An unusual methionine marks this site: it lies in a loop of the target, a glutaredoxin from Erysipelothrix, and residues from two separate loops of the binder meet on it. Glutaredoxins are small proteins that exchange thiols and disulfides. The binder is a nanobody, a single antibody domain that makes most of its contacts through three loops, CDR1 to CDR3. Structures and effects alike are computed from modelled interfaces, not measured by experiment.

Target sequence: MTKIMMLTQDNCPKCMALKNYLELGLRNKYAEHIEVVKREDDPERFKSIALEHGIMATPVLIGGGEVLVDTNPSKVNAFFEKII

Starting binder sequence: DVQLVESGGGLVQPGGSLRLSCAYSGSTSGIAFVDWYRQAPGKERELVAGIMIGSTNDADSTNYADSVKGRFTISRDSAKNTVYLQMNSLKPEDTAVYYCNALSDGRRVKGDYWGQGTQVTVSS

Residues are numbered sequentially along each chain, not by an antibody scheme. The methionine is target Met56. In the starting model, binder Ala32 and Phe33 (CDR1) and Asp105 (CDR3) pack against it. Phe33 also covers target Arg39, Phe46 and Ala57, while binder Asp35 forms a salt bridge with Arg39. On the neighbouring helix, target Lys47 meets binder Asn101, Leu103 and Asp112, all from CDR3. Binder Met52 (CDR2) reaches target Gln9, Ala57 and Thr58, and binder Asp58 pairs with target Lys14. Each variant below is compared with the current lead, the best design so far.

### Variant 1: p.Phe33Met with p.Gly54Ile

Binder Phe33, in CDR1, packs on target Arg39, Phe46, Met56 and Ala57. Binder Gly54, in CDR2, has no steady contact with the target. The two edits replace an aromatic ring with a flexible thioether chain and add a bulky aliphatic side chain where there was none.

Predicted binding verdict, p.Phe33Met and p.Gly54Ile in the binder: worsened. The starting design stays the current lead. Neither new side chain is placed with confidence, so no contacts can be read for them. Loss of the aromatic ring may contribute, but the edits are not separated.

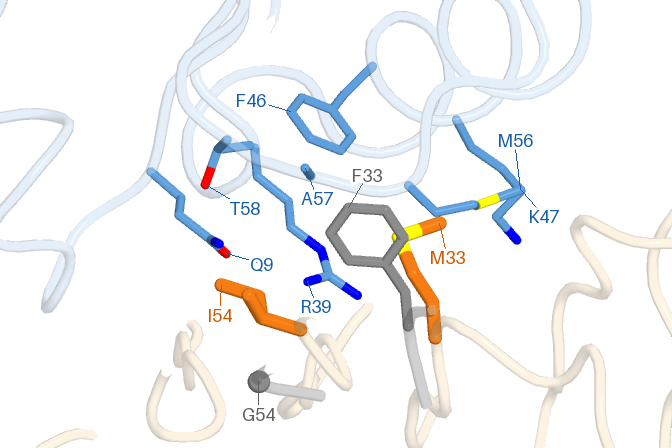
Binder edits p.Phe33Met and p.Gly54Ile near target Arg39, Phe46, Met56 and Ala57, with the old side chains in gray, the new ones in orange and the target's residues in blue. These views use one predicted model apiece and draw its polar contacts as dashes; the discussion ignores those that don't recur across predictions.

### Variant 2: p.Asp105Pro

Binder Asp105, in CDR3, packs on target Gly54 and Met56. The edit exchanges its negative charge for a compact, nonpolar ring.

p.Asp105Pro is likely, relative to the current lead, strongly beneficial for binding the target. It becomes the new lead. Pro105 keeps both contacts and adds target Ile55. A plausible reason is that a nonpolar side chain suits Ile55 and Met56 better than a charged one that has no salt bridge here.

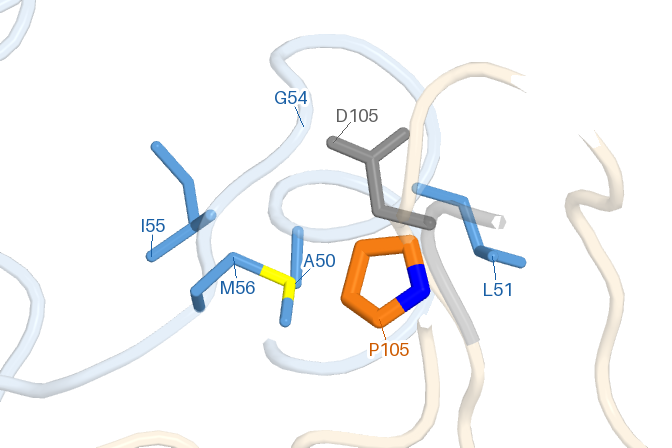
Binder edit p.Asp105Pro beside target Gly54, Ile55 and Met56.

### Variant 3: p.Met52Leu with p.Ser55Val

Both positions are in CDR2. In the current lead, binder Met52 packs on target Ala57 and Thr58, and binder Ser55 touches nothing steadily. The edits shorten and branch the first side chain and make the second nonpolar.

Record for p.Met52Leu with p.Ser55Val. Predicted outcome: loss of affinity. The lead is unchanged. Leu52 still packs on Ala57 but no longer on Thr58, and Val55 makes no steady contact. The shorter reach of leucine may matter, though the pair does not isolate it.

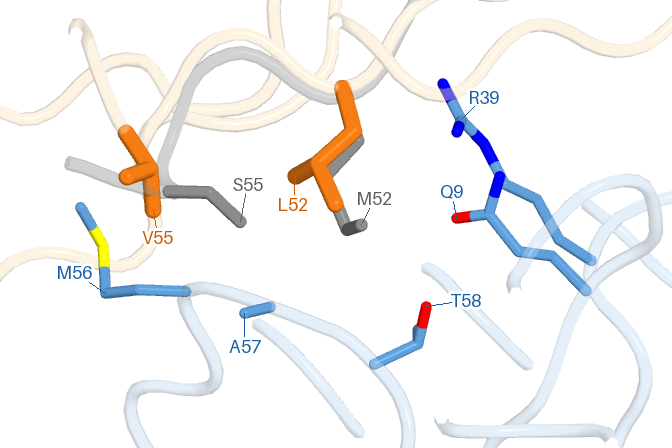
Binder edits p.Met52Leu and p.Ser55Val near target Met56, Ala57 and Thr58.

### Variant 4: p.Ala32Asn with p.Phe33Met

These edits are neighbours in CDR1. Binder Ala32 packs on target Met56, and Phe33 spans target Arg39, Phe46, Met56 and Ala57. Here a small nonpolar residue becomes a polar amide, and the ring again becomes methionine.

Predicted binding verdict, p.Ala32Asn and p.Phe33Met in the binder: worsened. The variant is not carried forward. The Asn32 side chain gains a hydrogen bond to the backbone of Met56 and still packs there, but Met33 keeps only Arg39 and Phe46. Binder Pro105 also loses Met56. The added hydrogen bond apparently does not repay the lost nonpolar contact.

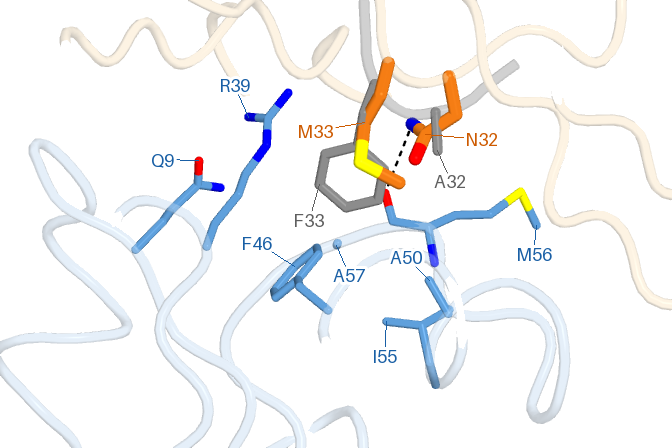
Binder edits p.Ala32Asn and p.Phe33Met around target Arg39, Phe46 and Met56.

### Variant 5: p.Ala32Gly with p.Phe33Tyr

The same two binder positions change. Ala32, which packs on target Met56, loses its side chain. Phe33, on target Arg39, Phe46, Met56 and Ala57, keeps its aromatic ring and gains a hydroxyl.

The pair is likely, relative to the current lead, detrimental to binding the target. The lead stands. Gly32 scarcely reaches Met56. Tyr33 packs on Arg39, Phe46, Ile55 and Met56, and its side chain hydrogen-bonds to the backbone of Ile55. Elsewhere, binder Lys69 gains a salt bridge with target Asp10, while binder Asp112 no longer packs on target Lys47. The lost nonpolar contact at position 32 may contribute, but the pair leaves each edit's share open.

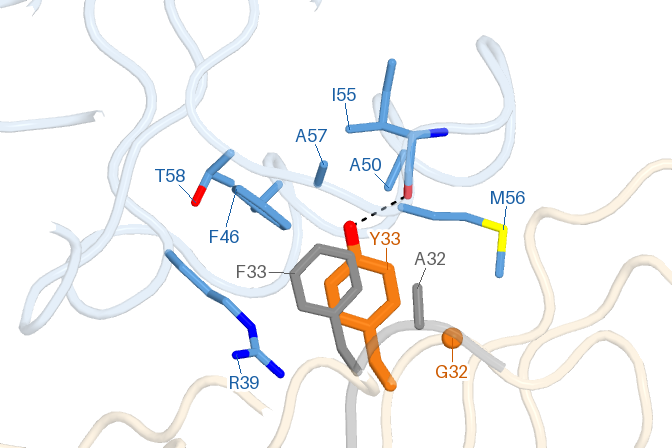
Binder edits p.Ala32Gly and p.Phe33Tyr near target Arg39, Phe46, Ile55 and Met56.

### Variant 6: p.Phe33Tyr with p.Gly111Gln

Tyrosine replaces binder Phe33, which still packs on target Arg39, Phe46, Met56 and Ala57 in the lead. In CDR3, binder Gly111, which only grazes target Leu51, becomes a longer, polar glutamine.

Record for p.Phe33Tyr with p.Gly111Gln. Predicted outcome: large loss of affinity. The lead does not change. Tyr33 packs only on Arg39 and Phe46, though its side chain hydrogen-bonds to the backbones of Ile55 and Ala57. Gln111 does no more than glycine did, and binder Lys110 loses its hydrogen bond to the backbone of Leu51. The new polar contacts seem a poor exchange for the lost packing.

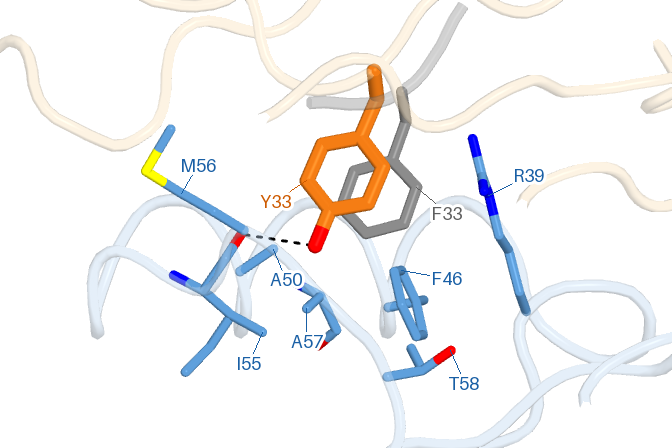
Binder edit p.Phe33Tyr near target Arg39, Phe46, Ile55 and Ala57.

### Variant 7: p.Val34Met with p.Val109Gly

Binder Val34, in CDR1, only brushes target Arg39, and binder Val109, in CDR3, has no steady contact. One edit lengthens a nonpolar side chain, and the other removes one.

Predicted binding verdict, p.Val34Met and p.Val109Gly in the binder: improved. Both edits join p.Asp105Pro in the new lead. Met34 makes no steady contact, and Gly109 merely grazes target Leu51. Nearby, the side chain of binder Asn63 gains a hydrogen bond to target Arg39, and that of binder Arg108 gains one to the backbone of target Glu52, while Lys110 loses its bond to the backbone of Leu51. These mixed changes do not clearly explain the gain or assign it to either edit.

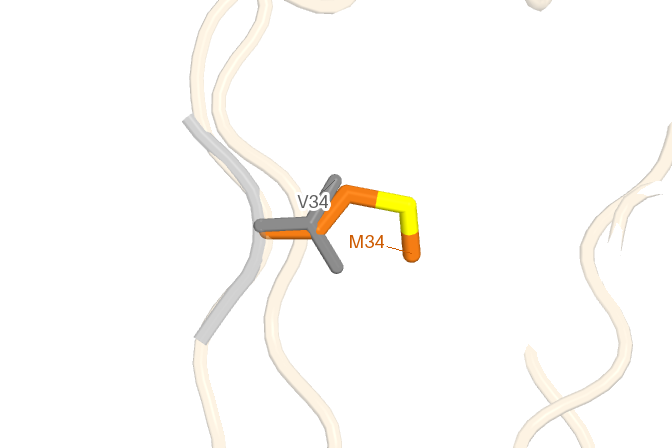
Binder edit p.Val34Met, with no target residue close enough to be drawn.

### Variant 8: p.Phe33Tyr with p.Pro105Leu

In the current lead, binder Phe33 packs on target Arg39, Phe46 and Met56, and binder Pro105 on target Gly54, Ile55 and Met56. The edits add a hydroxyl to the first and swap the second for a larger, flexible nonpolar side chain.

This pair is likely, relative to the current lead, strongly detrimental to binding the target. The lead is kept. Tyr33 exchanges Met56 for Ala50 and hydrogen-bonds to the backbone of Ile55. Leu105 keeps its old contacts and adds Leu51, but Ala32 loses Met56 and Met52 loses Gln9 and Thr58. Extra contact by Leu105 evidently does not offset the other changes in the model.

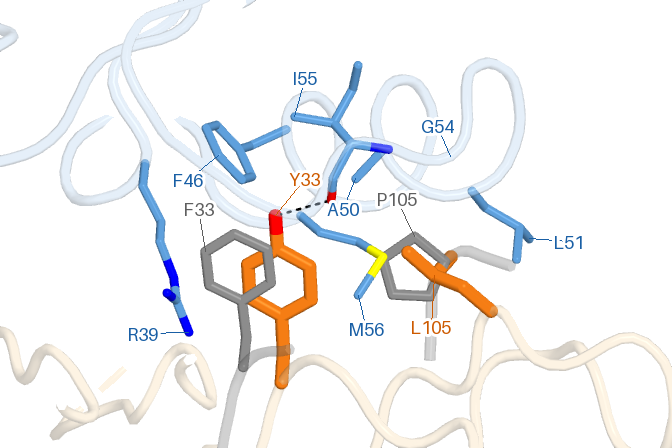
Binder edits p.Phe33Tyr and p.Pro105Leu near target Phe46, Leu51, Ile55 and Met56.

### Variant 9: p.Phe33Thr with p.Leu103Val

Binder Phe33 holds target Arg39, Phe46 and Met56. Binder Leu103, in CDR3, packs on target Lys47 and Leu51. Both become smaller, and threonine is also polar.

Record for p.Phe33Thr with p.Leu103Val. Predicted outcome: large loss of affinity. The lead remains in place. Neither replacement has a reliable modelled position. Reduced nonpolar bulk is a likely contributor, but the two sites cannot be judged separately.

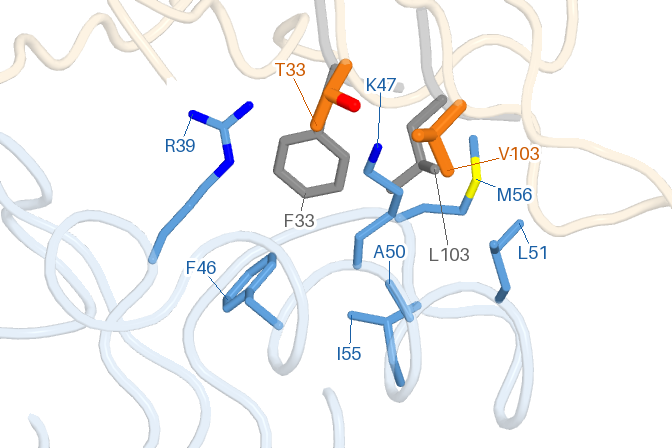
Binder edits p.Phe33Thr and p.Leu103Val near target Arg39, Phe46, Lys47 and Leu51.

### Variant 10: p.Gly50Lys with p.Asp112His

Binder Gly50, in CDR2, only just meets target Arg39. Binder Asp112, in CDR3, forms a salt bridge with target Lys47, although target Glu44, of like charge, is also close. The edits introduce a positive charge at position 50 and remove a negative one at 112.

Predicted binding verdict, p.Gly50Lys and p.Asp112His in the binder: much worsened. Neither edit is retained. Both new side chains lack a dependable placement. Charge offers a likely reason: lysine would be repelled by Arg39, and histidine is a weaker partner for Lys47 than aspartate.

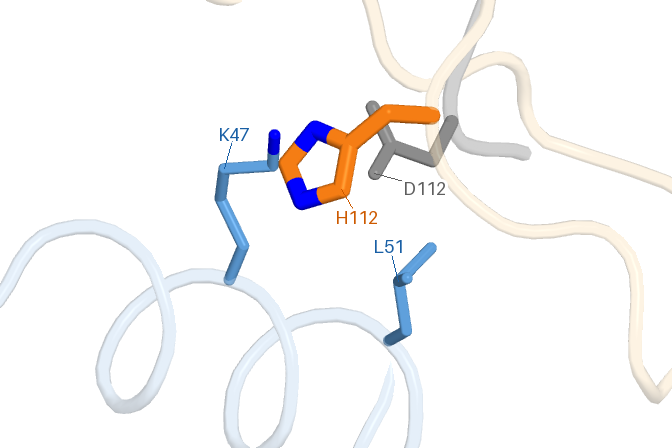
Binder edit p.Asp112His, laid onto the earlier design's pose, near target Lys47 and Leu51.

### Variant 11: p.Ser104Asp with p.Arg107Pro

Both positions are in CDR3. Binder Ser104 makes marginal contact with target Leu51, and binder Arg107 makes none that is steady. One edit adds a negative charge, and the other replaces a positive side chain with proline.

The pair is likely, relative to the current lead, beneficial for binding the target. Both edits enter the new lead. Their own contacts hardly change, but binder Lys110 now packs on Leu51 and its side chain hydrogen-bonds to that residue's backbone. Arg108 loses its bond to the backbone of Glu52. The gain may come indirectly through Lys110, and the edits remain unseparated.

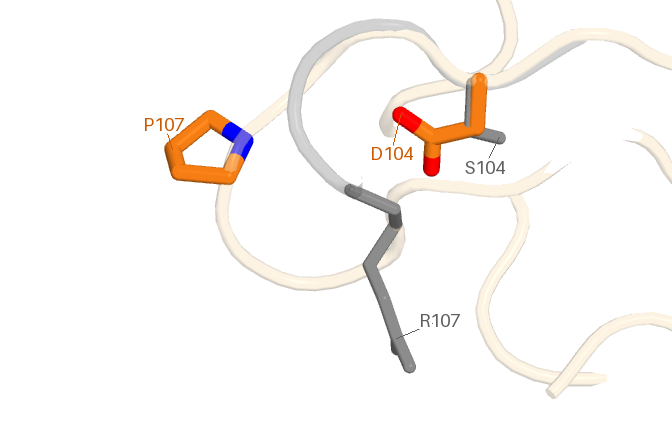
Binder edits p.Ser104Asp and p.Arg107Pro, with no target residue close enough to be drawn.

### Variant 12: p.Gly50Glu with p.Leu103Ile

Position 50, where binder glycine lightly touches target Arg39, now receives a negative charge. Binder Leu103, on target Lys47 and Leu51, becomes its branched isomer.

Record for p.Gly50Glu with p.Leu103Ile. Predicted outcome: large loss of affinity. The lead holds. Glu50 forms salt bridges with both Arg39 and Lys47, but Ile103 loses Leu51 and the whole pose shifts. Phe33 leaves Arg39 and Met56 for Lys47 and Ala50, and Asp35 trades Arg39 for Lys47. The new salt bridges probably come at the expense of the established arrangement.

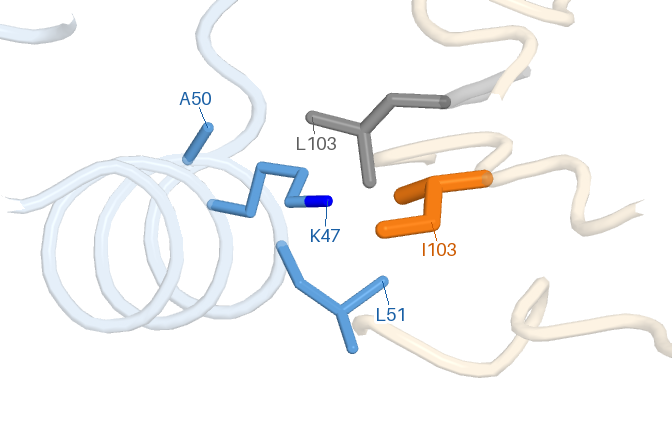
Binder edit p.Leu103Ile near target Lys47, Ala50 and Leu51.

### Variant 13: p.Phe33Tyr

This edit stands alone. Binder Phe33 packs on target Arg39, Phe46 and Met56, and tyrosine adds only a hydroxyl.

Predicted binding verdict, p.Phe33Tyr in the binder: much worsened. Phenylalanine stays. Tyr33 keeps all three packing contacts, and its side chain gains hydrogen bonds to the backbones of Ile55 and Ala57. The contacts therefore do not explain the loss. A cost of placing a polar hydroxyl in this largely nonpolar patch is one possible reason.

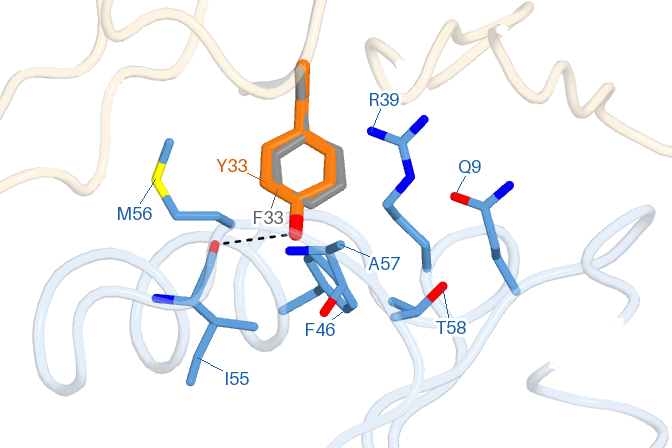
Binder edit p.Phe33Tyr near target Arg39, Phe46, Ile55, Met56 and Ala57.

### Variant 14: p.Asp35Thr with p.Pro105Ala

Binder Asp35, in CDR1, forms a salt bridge with target Arg39. Binder Pro105 packs on target Gly54, Ile55 and Met56. The edits remove the charge and reduce the nonpolar surface.

The pair is likely, relative to the current lead, strongly detrimental to binding the target. Both original residues are kept. The replacements cannot be placed reliably. Threonine cannot form the salt bridge, and alanine is smaller than proline, so either edit could contribute.

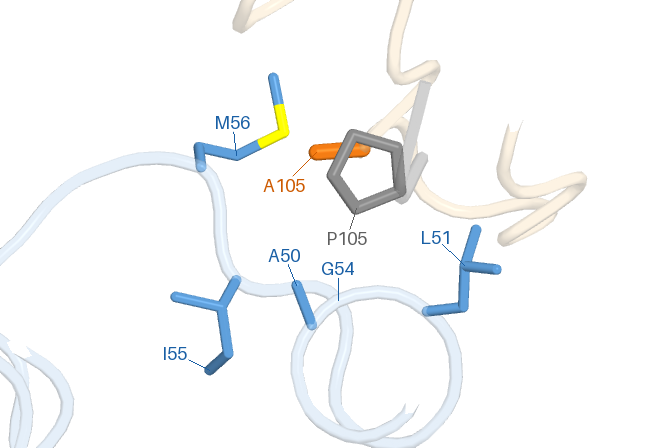
Binder edit p.Pro105Ala, laid onto the earlier design's pose, near target Gly54, Ile55 and Met56.

### Variant 15: p.Asp112Tyr

Binder Asp112 packs on target Lys47 and forms a salt bridge with it, while lying close to the like charge of target Glu44. The edit substitutes a large, uncharged aromatic side chain.

Record for p.Asp112Tyr. Predicted outcome: large loss of affinity. Aspartate remains in the lead. Tyr112 packs on Leu51 instead, and binder Asp35 gains a salt bridge with Lys47. Loss of the negative charge at position 112 is the likeliest reason, and the new pairing by Asp35 does not make up for it.

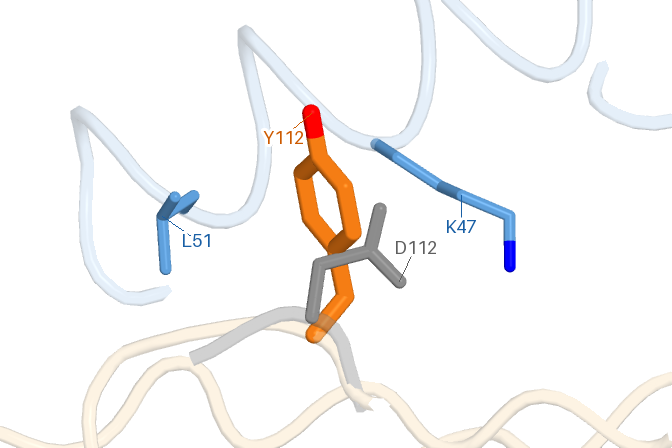
Binder edit p.Asp112Tyr near target Lys47 and Leu51.

### Variant 16: p.Asn101Asp

The side chain of binder Asn101, in CDR3, hydrogen-bonds to target Lys47. Aspartate is almost the same size but carries a negative charge.

Predicted binding verdict, p.Asn101Asp in the binder: steady. The lead keeps asparagine. Asp101 forms a salt bridge with Lys47, and the backbone of binder Ile51 gains a hydrogen bond to target Arg39. Since binder Asp112 already pairs with Lys47, a second negative charge may add little.

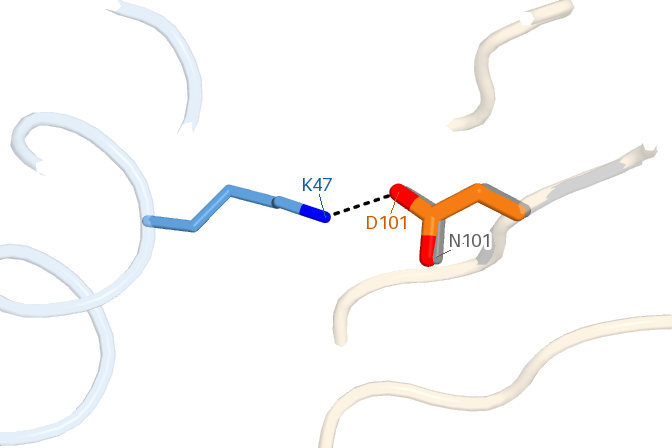
Binder edit p.Asn101Asp beside target Lys47.

### Variant 17: p.Phe33Leu with p.Gly106Arg

Binder Phe33, on target Arg39, Phe46 and Met56, becomes a nonaromatic leucine. Binder Gly106, in CDR3 and at the margin of target Met56, becomes a long, positively charged arginine.

The pair is likely, relative to the current lead, strongly detrimental to binding the target. It is set aside. Leu33 loses Met56, and Arg106 finds no steady contact. Lys110 gives up both its packing on Leu51 and its hydrogen bond to that residue's backbone, while binder Arg45 gains a salt bridge with target Glu44. Lost nonpolar contact is a likely factor, with the two edits still confounded.

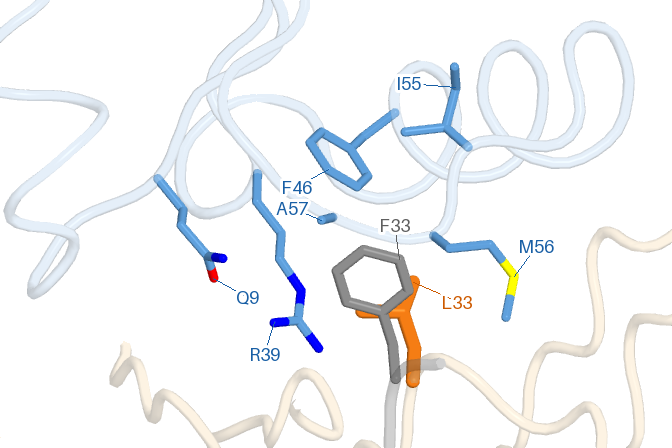
Binder edit p.Phe33Leu near target Arg39, Phe46 and Met56.

### Variant 18: p.Met52Tyr with p.Asn101Gln

Binder Met52 packs on target Gln9, Ala57 and Thr58, and binder Asn101 hydrogen-bonds to target Lys47. The first becomes a bulky aromatic residue with a hydroxyl, and the second a longer amide.

Record for p.Met52Tyr with p.Asn101Gln. Predicted outcome: large loss of affinity. The lead is retained. Tyr52 packs only on Ala57, though its side chain hydrogen-bonds to the backbone of Met56. Gln101 barely meets Lys47, and binder Lys69 loses its salt bridge with Asp10. The poorer fit of both side chains may contribute.

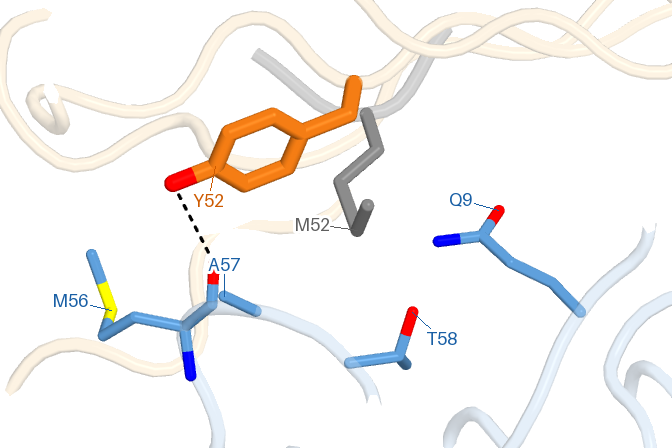
Binder edit p.Met52Tyr near target Gln9, Met56, Ala57 and Thr58.

### Variant 19: p.Pro105Phe

Binder Pro105 packs on target Gly54, Ile55 and Met56. This single edit puts a large aromatic ring in its place.

Predicted binding verdict, p.Pro105Phe in the binder: worsened. Proline stays. Phe105 retains every old contact and adds Ala50 and Leu51, so the contact pattern does not explain the loss. The ring may simply be too large for this position.

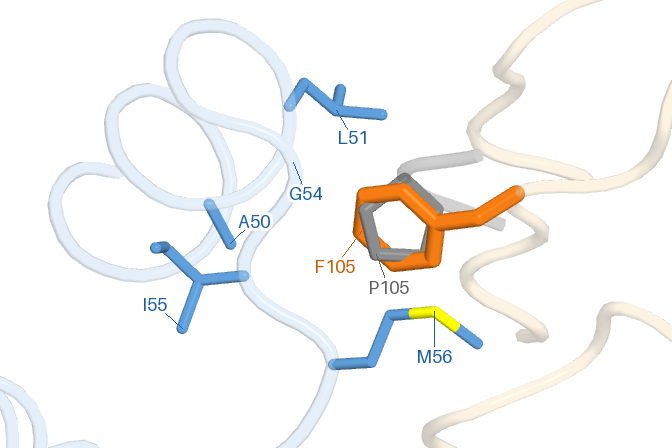
Binder edit p.Pro105Phe near target Ala50, Leu51, Gly54, Ile55 and Met56.

### The best design

The best predicted design is the lead established by variant 11. It carries p.Asp105Pro, p.Val34Met, p.Val109Gly, p.Ser104Asp and p.Arg107Pro, and its predicted binding is far better than that of the starting design.

Final binder sequence: DVQLVESGGGLVQPGGSLRLSCAYSGSTSGIAFMDWYRQAPGKERELVAGIMIGSTNDADSTNYADSVKGRFTISRDSAKNTVYLQMNSLKPEDTAVYYCNALDPGPRGKGDYWGQGTQVTVSS

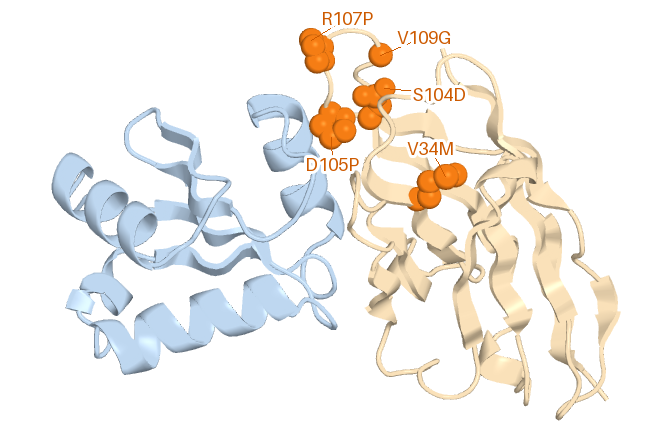
The whole final complex, with the target in pale blue, the binder in pale orange and the side chains that differ from the start as orange spheres.

### What this target wants from a binder

The predictions favor a compact, nonpolar residue at binder position 105, facing target Gly54, Ile55 and Met56. Proline is far better than aspartate, and phenylalanine is worse than proline. Leucine and alanine also appear only in losing variants, but each came with another edit.

They favor phenylalanine at position 33, against target Arg39, Phe46 and Met56. Tyrosine alone is strongly unfavorable despite its added hydrogen bonds. Methionine, leucine and threonine lose too, always in company.

Target Lys47 calls for a negative charge from binder position 112, where tyrosine alone costs much. Position 101 tolerates either asparagine or aspartate. Asp35, opposite Arg39, and Leu103, on Lys47 and Leu51, look worth keeping, as do Met52 and Ala32, but their evidence comes only from paired edits. The same caution applies to Gly50, where either charge accompanied a large loss.

The gains from the pairs at 34 and 109 and at 104 and 107 suggest that residues with little direct contact can still matter, without showing which member does. Above all, the predictions advise against counting contacts: new hydrogen bonds, salt bridges or a larger packing surface often accompany a worse result when they disturb an established fit.